# Designing a minibinder against a Flavobacterium NERD domain-containing protein

The binder covered a patch of strands and loops on its target, a NERD domain-containing protein from Flavobacterium. The strands offered hydrophobic side chains and exposed backbone, while the loops carried acidic residues and nearby lysines.

Target sequence, possibly one domain of the protein: MIQSLREAFPNIEANCLKTITDKHTFVFEAETVLFVSSKESWHLHIENKSNAEFYFIQNDDCVMKKVKGGQCDYVICNNQDVFFTEVKVAKGNQANHRKDAYSQLENTFKYYSKLIDFDPYSLNAVVCFPSKRRIVSASKSTKRKEFKDAYKLNLIESNYISFE

Starting minibinder, 90 residues: SDEARRERKEKFRPLYEGLQALLAGGDREAAKAQFRRDLAEALDSFSEPPSDDELRRYFEGVRVIIGQSDPDVPVMEAAATARAAELRAQ

All structures and changes in binding described here were computational predictions, not experimental observations.

At the start, the binder's helix 1 formed salt bridges from Arg5 to target Glu31 and Asp61, and from Lys9 to Asp61. Further along, its Tyr16 lay against target Ala30, Thr32 and Leu34, and its Gln20 hydrogen-bonded to the backbone of target Phe35. In helix 3, binder Glu54, Arg57 and Tyr58 gathered around target Glu31, while binder Val64 and Ile65 covered the target's hydrophobic Phe28, Leu34 and Val36. Each round was compared with the baseline, the best design up to that point.

## Round 1: R6E + R13Q + R57N

R6E + R13Q + R57N was predicted to diminish binding sharply. Binder Arg6 had rested against target Lys65, Arg13 had grazed target Asn15, Thr32 and Gln58, and Arg57 had formed a salt bridge with target Glu31. The variant could not be placed reliably. Removing so much positive charge probably suited the acidic loops poorly.

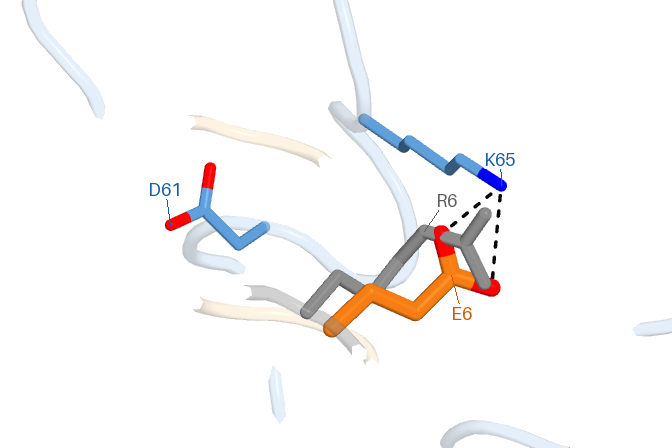
R6E is shown with target Asp61 and Lys65, with the old side chain gray, the new one orange and target residues blue. Only one of the repeated predictions is pictured each time, with dashes for its possible hydrogen bonds; the text counts only contacts that most of the models share.

## Round 2: R6K + K9E

With R6K + K9E, predicted binding was greatly reduced. No dependable binding geometry emerged. Position 6 kept its charge, but binder Lys9, the salt-bridge partner of target Asp61, became acidic. Repulsion from target Glu31 and Asp61 was a plausible cause, although K9E was not tested alone.

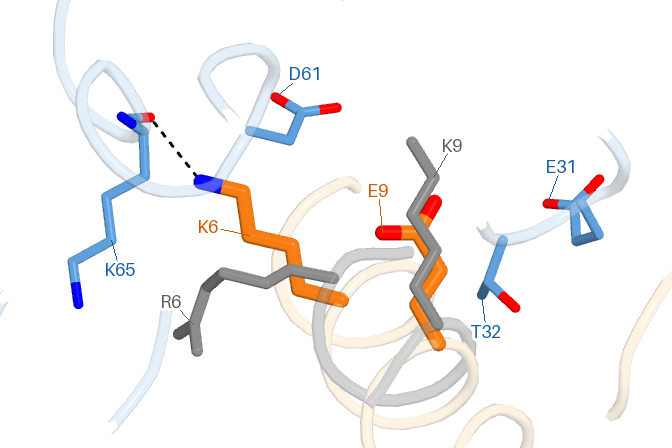
R6K + K9E is shown with target Glu31, Thr32, Asp61 and Lys65.

## Round 3: R13T + Y16V + Q20Y

The helix 1 combination R13T + Y16V + Q20Y was computed to be strongly unfavorable. Its position on the target was uncertain. Valine may have been too short to replace binder Tyr16 against target Leu34, and a bulky tyrosine may not have reproduced the hydrogen bond from binder Gln20 to target Phe35.

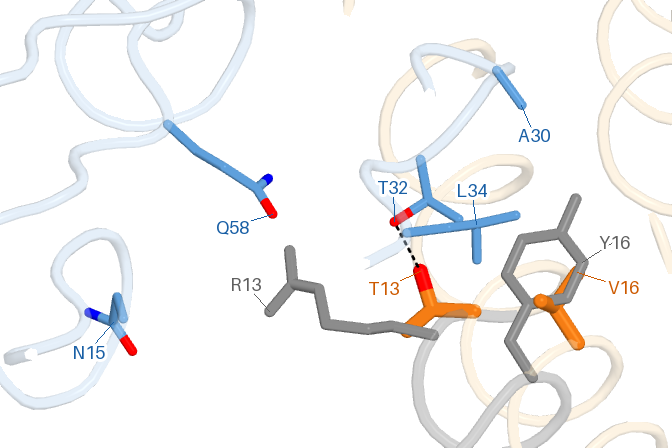
Y16V + R13T is shown with target Asn15, Ala30, Thr32, Leu34 and Gln58.

## Round 4: Q68E

Q68E was expected to enhance affinity and entered the baseline. Gln68, in a binder loop, had made no lasting contact, whereas Glu68 brushed target Ser41. A carboxylate can accept a hydrogen bond from serine, but so light a contact did not fully explain the gain.

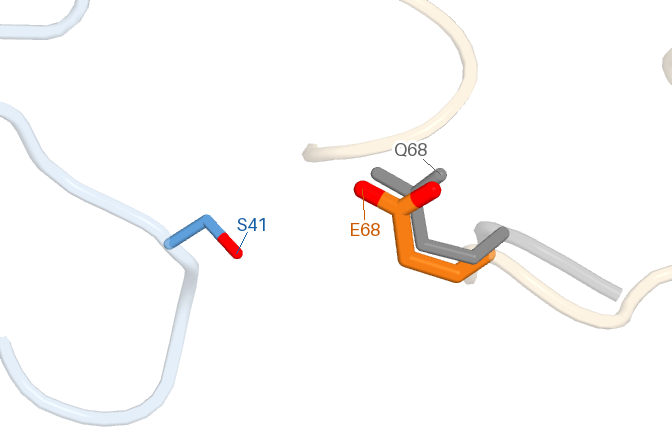
Q68E is shown with target Ser41.

## Round 5: R5M + E60Y + V64D

R5M + E60Y + V64D badly underperformed the baseline in silico. Binder Arg5 had paired with target Glu31, and binder Glu60 and Val64 had leaned on target Phe28. The new complex was too uncertain to interpret. Methionine cannot form a salt bridge, however, and aspartate is costly to bury against an aromatic ring, so either could have contributed.

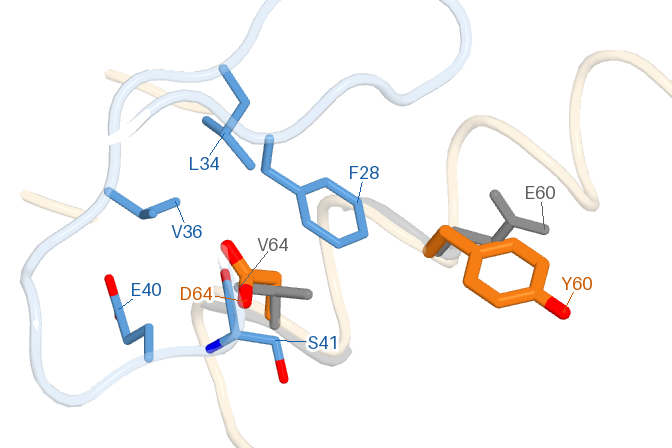
E60Y + V64D, laid onto the earlier design's pose, is shown with target Phe28, Leu34, Val36, Glu40 and Ser41.

## Round 6: K9R + F12Y + Y16I

Predicted binding improved with K9R + F12Y + Y16I, and all three were carried forward. Binder Arg9 kept the lysine's salt bridge to target Asp61 and added both a salt bridge and a backbone hydrogen bond to target Glu31. Arginine's broad guanidinium group is well suited to engaging several partners at once.

Binder Tyr12 settled against target Glu31, where phenylalanine had made no consistent contact, and binder Ile16 retained target Leu34 while giving up Thr32. Elsewhere, binder Glu68 gained a hydrogen bond to target Ser41. This round did not separate the replacements' contributions.

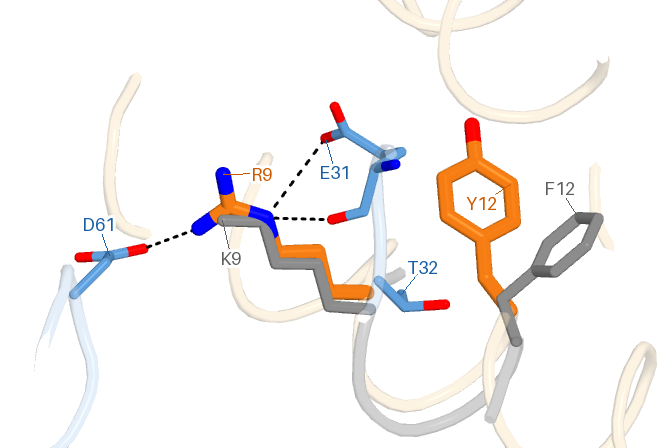
K9R + F12Y is shown with target Glu31, Thr32 and Asp61.

## Round 7: R6Y + Q20V + I65L

R6Y + Q20V + I65L was expected to reduce affinity substantially. Binder Tyr6 hydrogen-bonded to target Lys65 but lost the salt bridge that Arg6 had been making with target Asp61. Binder Val20, lacking a polar side chain, lost the bond to target Phe35, while binder Leu65 still met target Leu34. Binder Arg9 also traded its bridge to target Glu31 for one to Asp60. The lost polar contacts seemed to outweigh the new ones.

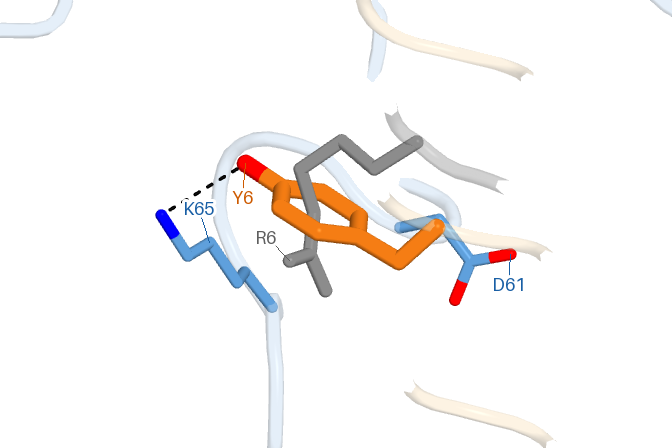
R6Y is shown with target Asp61 and Lys65.

## Round 8: R6M + R9E

The pair R6M + R9E was computed to be highly unfavorable. Binder Met6 touched target Asp61 without pairing with its charge. Binder Glu9 hydrogen-bonded to target Gln58 in place of the arginine's network with Glu31, Thr32 and Asp61. A new bridge from binder Arg5 to target Asp61 apparently could not compensate. As in round 2, an acid at position 9 looked mismatched with these loops.

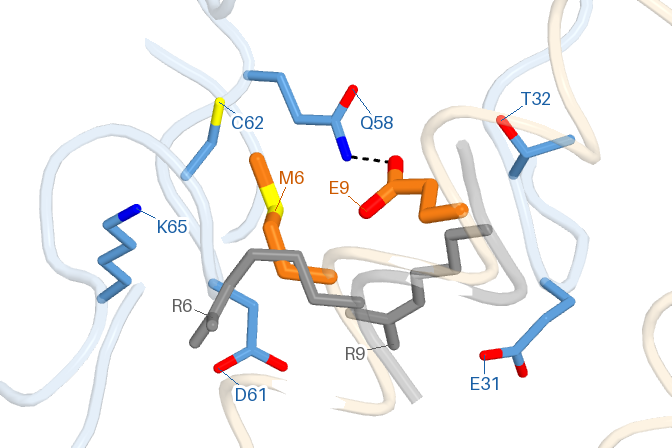
R9E + R6M is shown with target Glu31, Thr32, Gln58, Asp61, Cys62 and Lys65.

## Round 9: G18R + A78R

G18R + A78R outperformed the baseline in silico, and both replacements were kept. Neither binder position, 18 in helix 1 or 78 in helix 4, engaged the target consistently before or after, so the contacts did not explain the result. Replacing glycine may have steadied the helix, or extra positive charge may have complemented the acidic site from a distance.

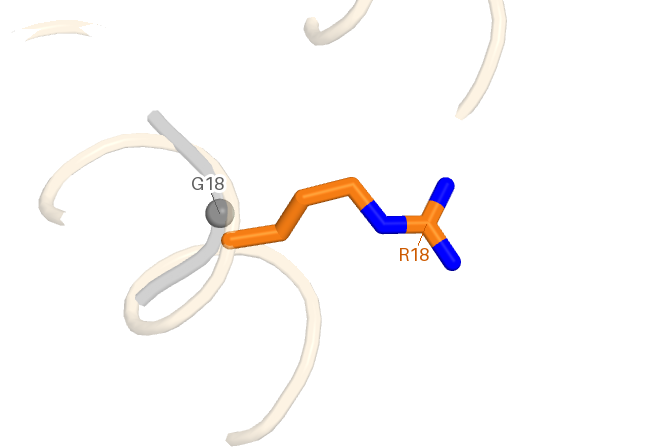
G18R is shown with no target residue close enough to draw.

## Round 10: E3S + Y12F + Y58F

E3S + Y12F + Y58F left predicted binding essentially unchanged and was not adopted. Binder Ser3 lost the glutamate's salt bridge to target Lys66. Binder Phe12 only skimmed target Glu31 and Thr32, and binder Phe58 likewise loosened against Glu31. That bridge and the tyrosine hydroxyls appeared dispensable, unless opposing effects cancelled.

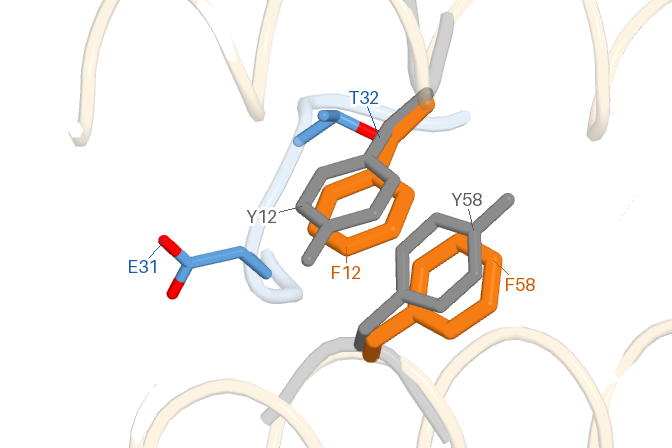
Y12F + Y58F is shown with target Glu31 and Thr32.

## Round 11: I16L + V64K + I66V

I16L + V64K + I66V was predicted to diminish binding severely. Binder Leu16 made only glancing contact with target Thr32 and Leu34. Binder Lys64 hydrogen-bonded to target Ser41 but brought a charged side chain against Phe28, and binder position 66 remained unengaged. The binder shifted, losing contacts that included its Gln20 bond to target Phe35. A poorer fit over the hydrophobic strands may have displaced it.

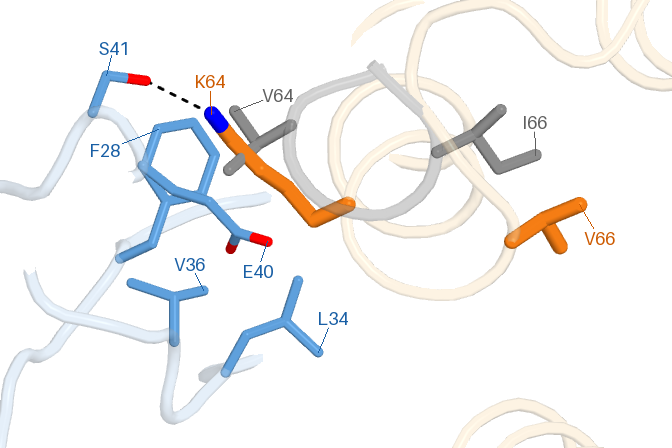
V64K + I66V is shown with target Phe28, Leu34, Val36, Glu40 and Ser41.

## Round 12: R6Q + Y12R + E54A

For R6Q + Y12R + E54A, predicted binding was steeply reduced. Binder Arg12 gained a salt bridge to target Glu31, and E54A removed a like charge near it, both attractive changes in principle. However, binder Gln6 let go of target Asp61 and Lys65, the binder moved, and its Arg5 and Arg9 lost their bridges to Glu31. The new arginine may have competed with them for that carboxylate.

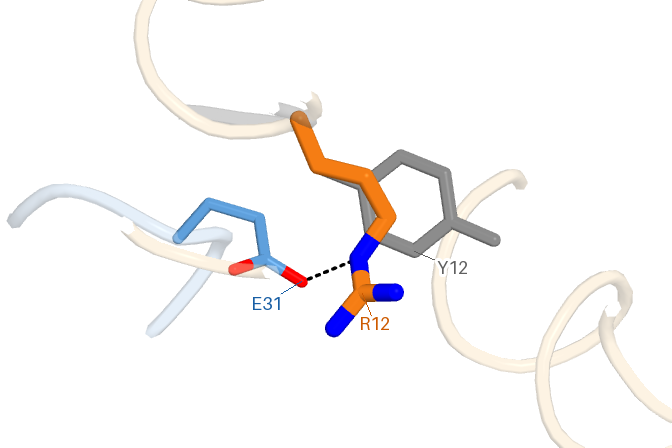
Y12R is shown with target Glu31, with the old binder laid onto the new pose.

## Round 13: E3D + Y58K + E68D

In silico, E3D + Y58K + E68D underperformed by a wide margin. The binder's shorter Asp3 and Asp68 no longer reached target Lys66 and Ser41, respectively. Binder Lys58 lay against target Glu31 without forming a salt bridge. Binder Tyr12 also came away from Glu31, and binder Ile65 from target Leu34, suggesting that the ring at position 58 may have supported neighboring packing.

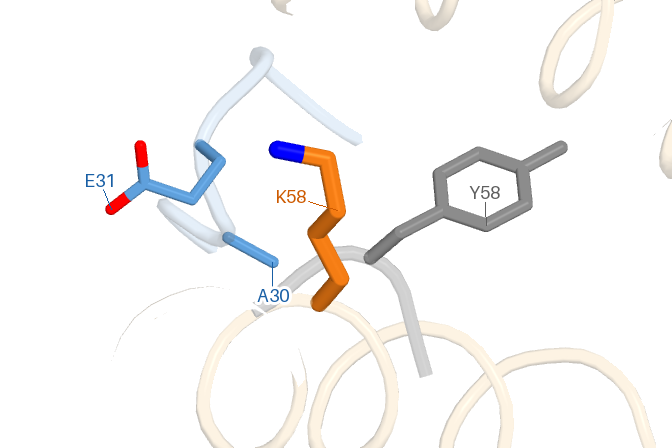
Y58K is shown with target Ala30 and Glu31.

## Round 14: R9K

The reversion R9K was computed to be unfavorable. Binder Lys9 still bridged to target Asp61 and touched Glu31 and Thr32, but lacked the salt bridge and backbone hydrogen bond to Glu31. This single replacement isolated arginine's predicted advantage and implied that positive charge alone did not account for it.

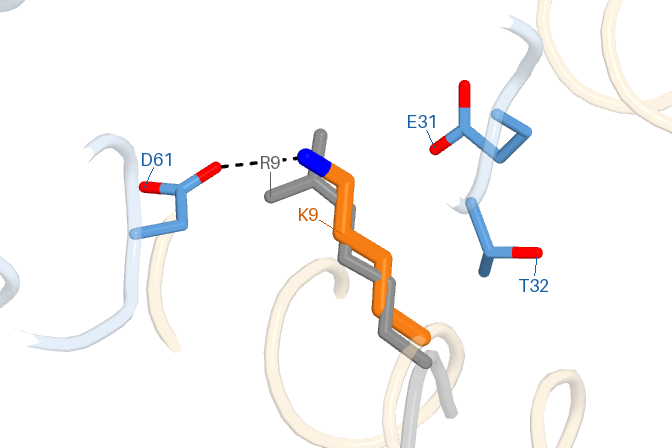
R9K is shown with target Glu31, Thr32 and Asp61.

## Round 15: R9K + Q20Y

R9K + Q20Y was expected to reduce affinity greatly. The variant had no trustworthy placement on the target. Because R9K alone had cost less, the additional loss pointed to Q20Y, probably through added bulk or removal of the binder's hydrogen bond to the backbone of target Phe35.

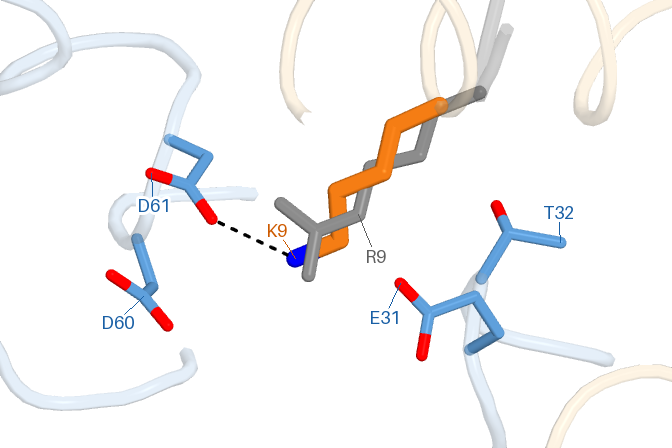
R9K is shown with target Glu31, Thr32, Asp60 and Asp61.

## Final design: K9R + F12Y + Y16I + G18R + Q68E + A78R

The best design was the round 9 baseline, which combined the replacements from rounds 4, 6 and 9. Its predicted binding was greatly improved over the start, and its interface was modelled with confidence.

Final sequence: SDEARRERREKYRPLIERLQALLAGGDREAAKAQFRRDLAEALDSFSEPPSDDELRRYFEGVRVIIGESDPDVPVMERAATARAAELRAQ

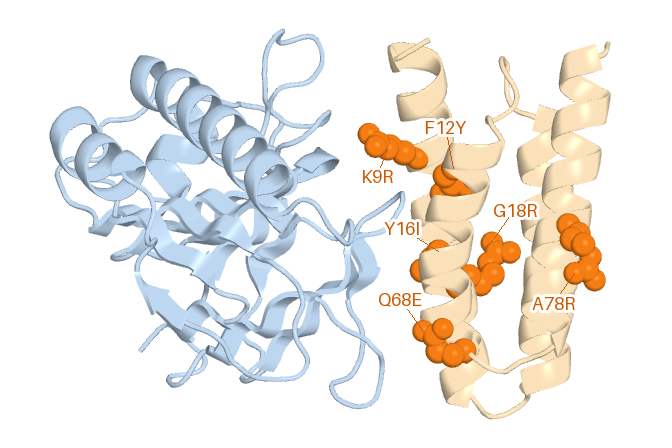
The final complex is shown with the target pale blue, the binder pale orange and side chains that differ from the start as orange spheres.

## What this target wants from a binder

The predictions favored a basic face on helix 1, directed at target Glu31 and Asp61. Arginine at binder position 9 had the clearest support, linking both acids and the Glu31 backbone. Binder Arg5, Arg6 and Arg57 supplied further salt bridges, though they were only replaced alongside other residues.

Over the strands, the favored binder had Gln20 to hydrogen-bond with target Phe35, Ile16 and Ile65 against target Leu34, and a small hydrophobic Val64 against target Phe28. At the periphery, the predictions preferred binder Glu68 to glutamine near target Ser41 and rewarded binder Arg18 and Arg78 as a pair. Either tyrosine or phenylalanine appeared acceptable at binder positions 12 and 58.

The changes to avoid, mostly inferred from combined replacements, were an acid at binder position 9, loss of Arg6, tyrosine or valine at 20, and either charge at 64. Adding basic residues at 12 or 58 also accompanied large predicted losses, so the computed results favored preserving the existing network around target Glu31 over crowding more charge into it.